Fitting a small helical binder to an SRPBCC family protein

How does a small protein cover a long, oily surface edged with charges? That is the problem posed by this SRPBCC family protein from Actinomycetes, whose site spans helices, strands and loops and mixes nonpolar side chains with lysines and glutamines. Every structure and outcome here is a model's prediction, and none comes from an assay.

Target sequence: MKIANEFTVSAPIEQAWSRLCDLEQMIPLMPGAQLIGHEGDEYLGKVKVKVGPVTSEFSGKVHFVEQDRNQHRAVFDAKGKEARGTGNAAATVAAQLHEVGERTRVTVDTDLKIVGKLAQFGSGMLQQVSEKLLGQFVDSLEAELAAQSSESPQGTQGI

Starting binder: SFMHFFRNLAMIIIIMEMVLDAREASGEERERKKREIREGLKSLYEEMKKVMSDKNARDMLEFVVEQFKKLVPDSPDLQKFLEETLKELLSQ

Folding the sequences together gives this model.
Amino acid sequence: MKIANEFTVSAPIEQAWSRLCDLEQMIPLMPGAQLIGHEGDEYLGKVKVKVGPVTSEFSGKVHFVEQDRNQHRAVFDAKGKEARGTGNAAATVAAQLHEVGERTRVTVDTDLKIVGKLAQFGSGMLQQVSEKLLGQFVDSLEAELAAQSSESPQGTQGI
Amino acid sequence: SFMHFFRNLAMIIIIMEMVLDAREASGEERERKKREIREGLKSLYEEMKKVMSDKNARDMLEFVVEQFKKLVPDSPDLQKFLEETLKELLSQ
Repeated sequence: MKIANEFTVSAPIEQAWSRLCDLEQMIPLMPGAQLIGHEGDEYLGKVKVKVGPVTSEFSGKVHFVEQDRNQHRAVFDAKGKEARGTGNAAATVAAQLHEVGERTRVTVDTDLKIVGKLAQFGSGMLQQVSEKLLGQFVDSLEAELAAQSSESPQGTQGI
Repeated sequence: SFMHFFRNLAMIIIIMEMVLDAREASGEERERKKREIREGLKSLYEEMKKVMSDKNARDMLEFVVEQFKKLVPDSPDLQKFLEETLKELLSQ
């Protein structure tokens, strides 16, 4: 399943690049996520998700396949599995940044592979759901990539 | 924050699996799965309302339920259940 996104952030390209590549800061922003640790550019995490009476725990690994500061291109491989072994997912995420004046254009191409029961849907339904859902969060992503490593004076985000 | 996107997507995927399980179940197991779906959709709606406007959360829930109905084209009882659950949640 292939998902493509494009957006512009109100930040200089080096700031957006630094934020995008700081997985130690980005991963814990996911609700229910816990960064277990990392070895070099491989990051290990867990995510707990409660849906009604069901709690699922996913274990995942993320590592850089490519991190080219000169071209501002980053490629991540992510792998995840549900703790009971009922499903697996793998993603390759390619992010490319382009300087546009004092702003940054970001393109994100995701190749998502799902194994298990969900594979029977094919890519169409999951792509439509993810695209519609992503539209609700584009502004939040812009804000996170524009943020510097320092704290914001106002301190309120996406609640 | 943007990271809620992944959490909401994961919740939708988990509920989608519940719908598929209900499609293959019968009797008491099917009724149990329907209760799980109702509670799951309620959880999803409450989480979405934390991170998007009321209008957008309603629109997203409607869209999700429409997609789930397509998973059960040969199960009129599940289609009706999903519509009734949607109406119930949106009436709150």

The binder has three helices, and the first makes most of the contacts. Each mutant is made from, and compared with, the best design so far, called the parent sequence. Mutated residues are always the binder's, and the residues they touch are the target's.

What happens with F5->R, I14->R and D59->E? F5 rests on S130, L133, L134 and F137, I14 on V49, V51 and F58, and D59 grazes K132. The mutant is expected to be a far weaker binder. R5 only skims the surface, and E59 has no steady contact. R14 keeps V51 and hydrogen bonds to S56, but sits near the target's like-charged R84. Putting charges into two oily patches probably explains the loss.

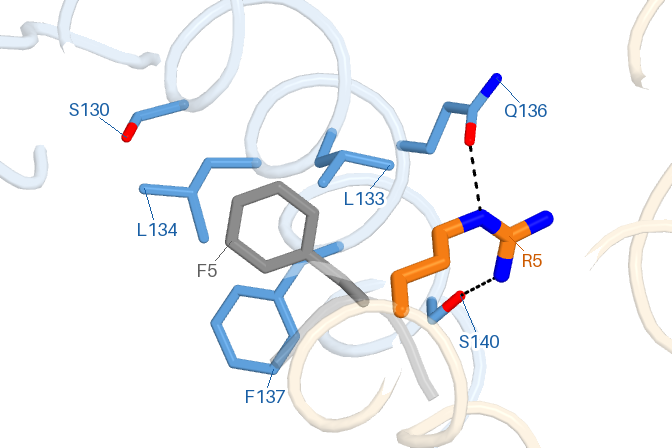
F5->R near the target's L133, L134 and F137, with the old side chain gray, the new one orange and target residues blue. These views use one predicted model apiece and draw its polar contacts as dashes; the discussion ignores those that don't recur across predictions.

How do L9->S and S43->N fare? L9 brushes V129, S130 and L133, while S43 lies against V51 and hydrogen bonds to the backbone of G52. The pair is expected to hurt badly. N43 keeps that bond but loses V51, and S9 only brushes L133. Contacts shift along the first helix, so either change may have unsettled its seating.

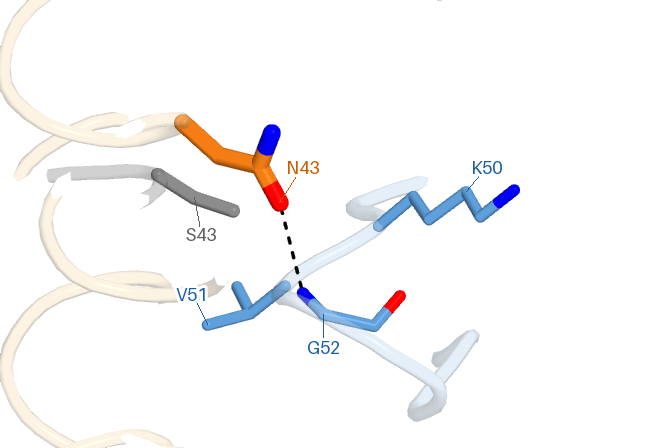
S43->N beside the target's K50, V51 and G52.

What about E17->T with F63->M? E17 leans on L118, and F63 covers Q128, V129 and K132. A weaker binder is expected. T17 hardly reaches L118 and M63 loses K132, so thinner coverage may be responsible.

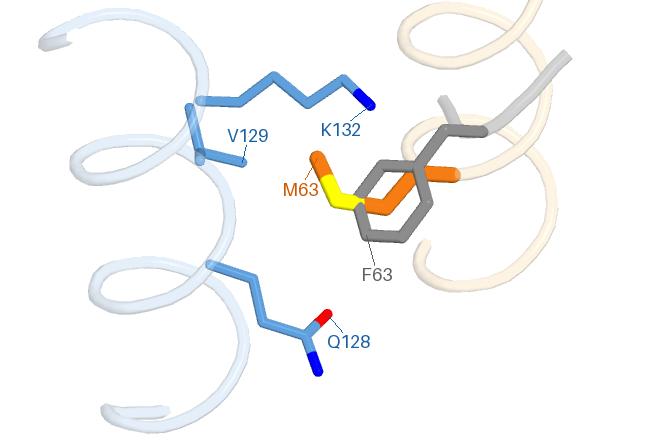
F63->M with the target's Q128, V129 and K132.

And if the mutations are F5->L and F63->Y? These phenylalanines lie along the same target helix, F5 from S130 to F137 and F63 from Q128 to K132. The change is expected to hurt. Y63 keeps the old contacts, whereas L5 holds only L133 and L134. The loss of a ring against F137 is the likelier cause.

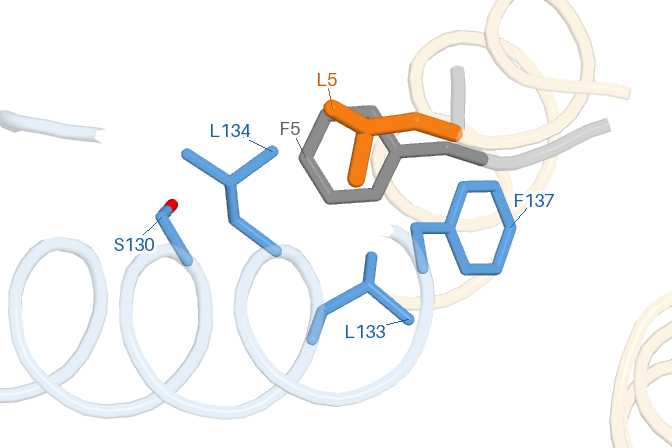
F5->L with the target's S130, L133, L134 and F137.

What do F5->W, M16->F and K70->Y do? F5 sits by L133, L134 and F137, M16 touches L118, F121, M125 and L126, and K70 grazes M125. This mutant is expected to bind more weakly. W5 loses L134 and F137, F16 loses M125 and L126, and Y70 finds no steady partner. The bulkier groups seem to fit their spaces less well.

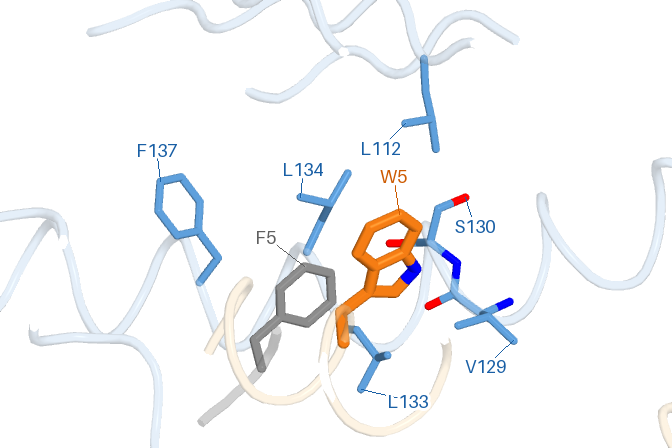
F5->W among the target's S130, L133, L134 and F137.

Where do F6->A, I12->L and S43->K lead? F6 touches M30, I12 touches V129, and S43 meets V51 and G52. The result is expected to be a much weaker binder. The model cannot place it on the target with confidence, so there are no reliable contacts to explain why.

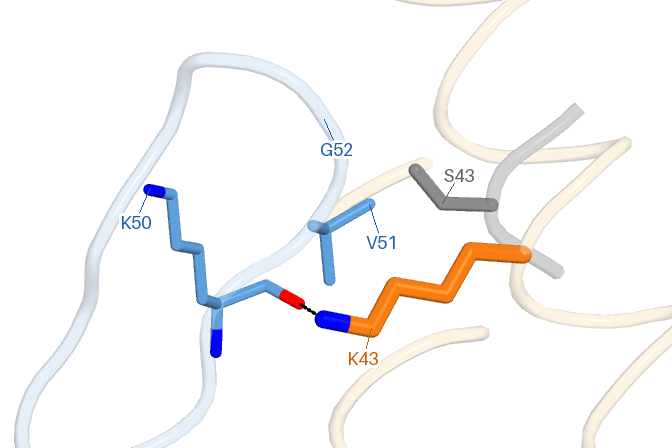
S43->K by the target's K50, V51 and G52.

How does H4->D with M60->I compare? H4 lies against P31 and F137, and M60 against K132 and L133. These mutations are expected to hurt. I60 keeps both partners, but D4 only grazes P31. A carboxylate is probably a poor match for those nonpolar rings.

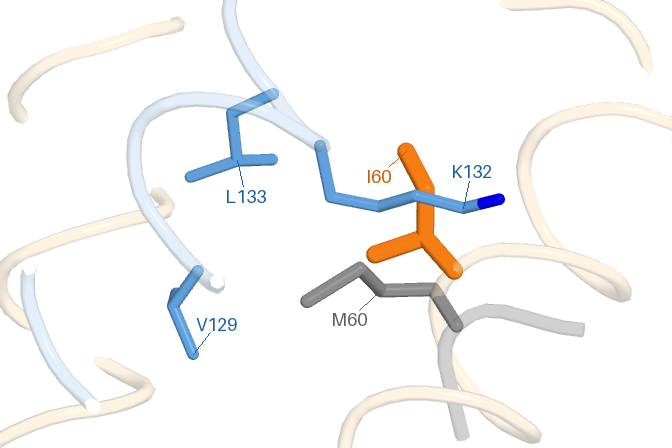
M60->I with the target's V129, K132 and L133.

What comes of M52->F, F63->L and L71->Y? M52 touches Q136 and F137, F63 spans Q128, V129 and K132, and L71 meets F121 and M125. Binding is expected to weaken. Y71 keeps its partners, but L63 retains only K132 and F52 only Q136. The binder's H4 and F5 also lose F137, and uncovering that ring may be costly.

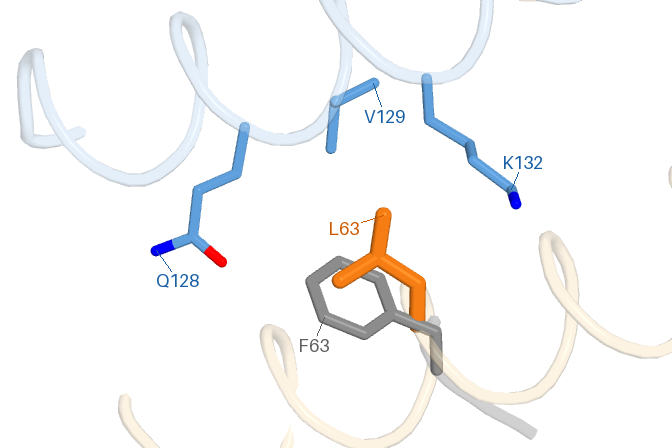
F63->L beside the target's Q128, V129 and K132.

What is the effect of F5->Y and R7->Y? F5 rests on S130, L133, L134 and F137, while R7 touches P31 and hydrogen bonds to the backbone of K48. The pair is expected to help, and becomes the parent sequence. Y5 keeps the nonpolar contacts and adds hydrogen bonds to the side chain and backbone of S130. Y7 covers M30, P31 and V49 and bonds to the backbone of K50. Tyrosine plausibly suits both places by covering oily surface while offering a hydroxyl, though the credit cannot be divided.

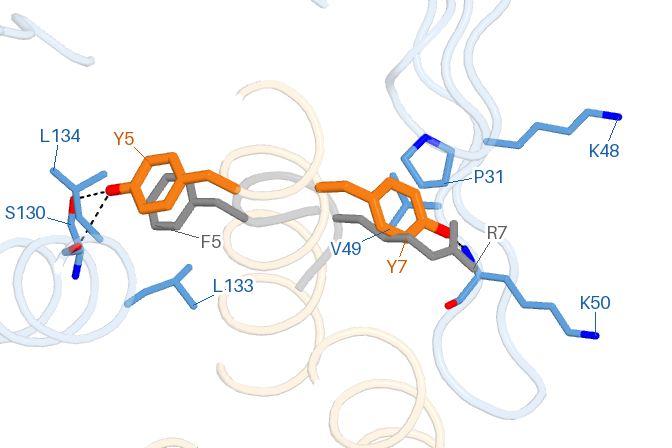
F5->Y and R7->Y with the target's P31, V49, K50, S130, L133 and L134.

What about A10->M and Q67->D? A10 touches V49, and Q67 lies on M125 and V129. Expected binding is about the same, so neither is kept. M10 reaches V47 and F58 as well as V49, while D67 loses V129. A gain and a loss may cancel, or both may be minor.

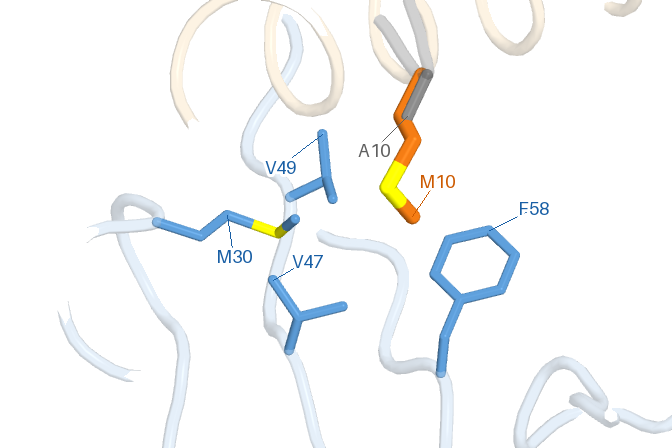
A10->M near the target's V47, V49 and F58.

How do Y7->A and L20->H turn out? Y7 covers M30, P31 and V49 and bonds to the K50 backbone, and L20 touches F121. The mutant is expected to be a weaker binder. H20 still meets F121, but A7 loses both V49 and the hydrogen bond, which suggests that tyrosine's reach matters.

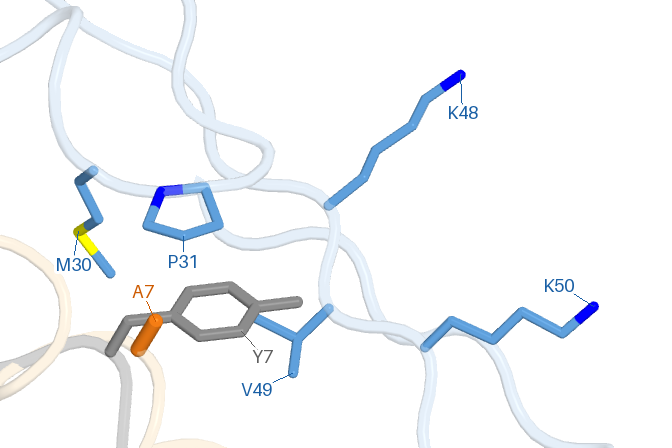
Y7->A with the target's M30, P31, V49 and K50.

And Y5->F, M11->R and V19->A? Y5 bonds to S130 and lies on L133, L134 and F137, M11 touches V51, and V19 has no steady contact. Together they are expected to hurt. F5 keeps the oily contacts but lacks the hydroxyl. R11 adds V49 and a bond to the K50 backbone, yet the binder's S43 loses V51 and G52. Either the missing hydroxyl or a disturbance from the arginine could be responsible.

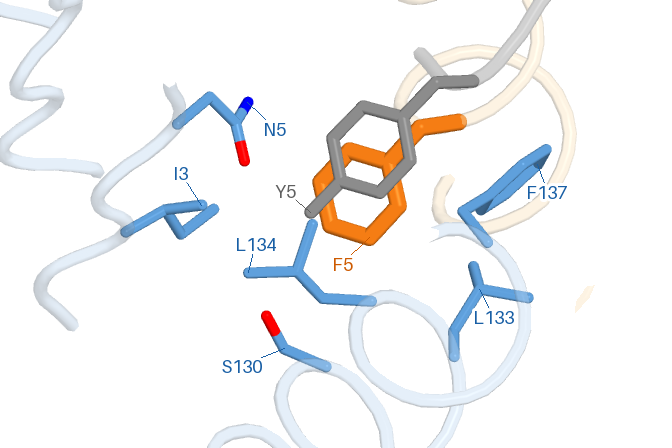
Y5->F among the target's S130, L133, L134 and F137.

What follows from H4->N, A10->M and E17->K? In the parent sequence, H4 touches P31, A10 touches V49, and E17 touches L118. A stronger binder is expected, and all three mutations carry forward. N4 meets P31 and F137, M10 spans V47, V49 and F58, and K17 leaves L118 and only brushes T86. Fuller nonpolar coverage is a plausible reason, but M10 brought no net gain alongside D67, so it cannot simply take the credit.

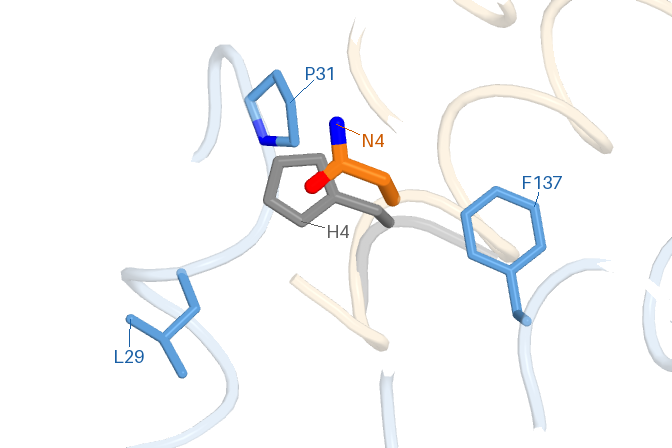
H4->N near the target's L29, P31 and F137.

How about N8->L with F63->I? N8 touches L133, and F63 covers Q128, V129 and K132. Little change in binding is expected, and the parent sequence stays. L8 adds F137 while I63 retains only K132. The binder's M60 picks up V129 and its Q67 bonds to Q128, perhaps making up for the missing ring.

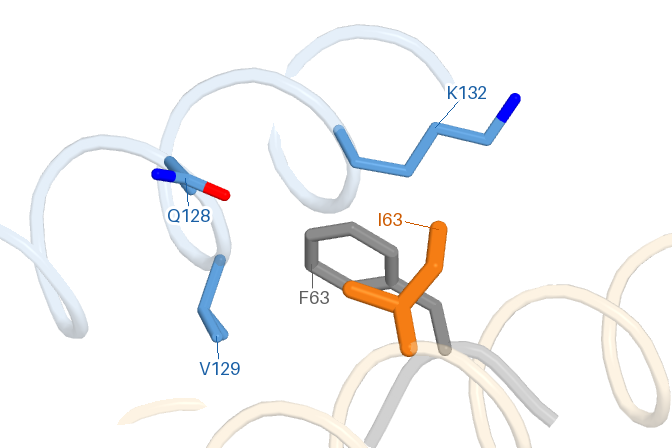
F63->I with the target's Q128, V129 and K132.

What do I14->N and S43->V bring? I14 rests on V49, V51 and F58, and S43 touches V51 and bonds to the G52 backbone. They are expected to hurt greatly. N14 trades its oily contacts for a hydrogen bond to S56, and V43 loses its bond and only skims K50 and G52. As with R14, a polar link seems a poor substitute for covering these strands.

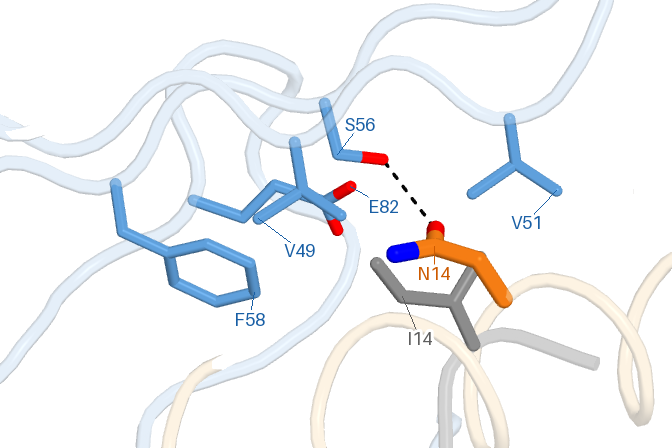
I14->N by the target's V49, V51, S56 and F58.

What happens with M16->R, D21->N and N56->S? M16 touches F121, M125 and L126, D21 forms a salt bridge with K117, and N56 bonds to Q136. The mutant is expected to bind more weakly. S56 of the binder keeps the bond to Q136, but N21 loses the salt bridge. R16 bonds to the backbones of L118 and F121 while giving up L126. The lost ion pair and a charge among oily residues are both plausible causes.

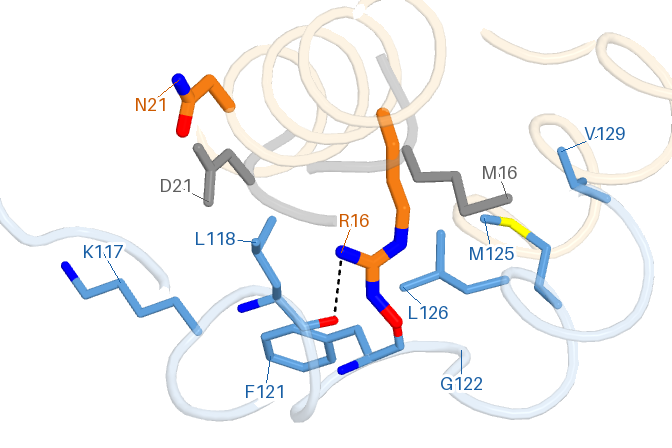
M16->R and D21->N with the target's K117, L118, F121, M125 and L126.

Which design comes out best? It carries H4->N, F5->Y, R7->Y, A10->M and E17->K, and is expected to be a far stronger binder than the start, with a confidently modelled interface.

Final binder: SFMNYFYNLMMIIIIMKMVLDAREASGEERERKKREIREGLKSLYEEMKKVMSDKNARDMLEFVVEQFKKLVPDSPDLQKFLEETLKELLSQ

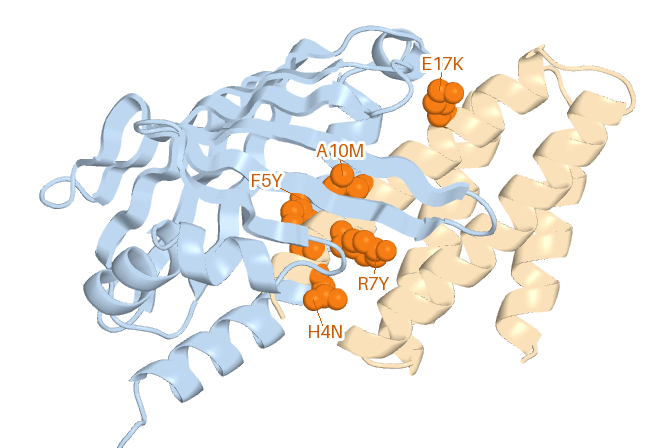
The final complex, with the target pale blue, the binder pale orange and side chains that differ from the start as orange spheres.

So what does this target want? The predictions favor a first helix that covers both of its oily walls. On one side, the binder's F2 and Y5 lie against the target's L134 and F137. Position 5 does best as tyrosine, although its bonds to S130 are absent from the final model. On the other side, Y7 covers M30, P31 and V49 and bonds to the backbone of K50, while nonpolar M10 and I14 cover V49 and F58.

Further along, the predictions favor flexible, nonpolar M16 against F121, M125 and L126, acidic D21 beside K117, and small S43 bonded to the backbone of G52. Position 63 can give up its ring in at least one combination. They disfavor charged or polar replacements at 14, arginine, leucine or tryptophan at 5, aspartate at 4, arginine or phenylalanine at 16, and larger residues at 43. Every mutant combines mutations, so these preferences are inferences, firmest where several mutants agree.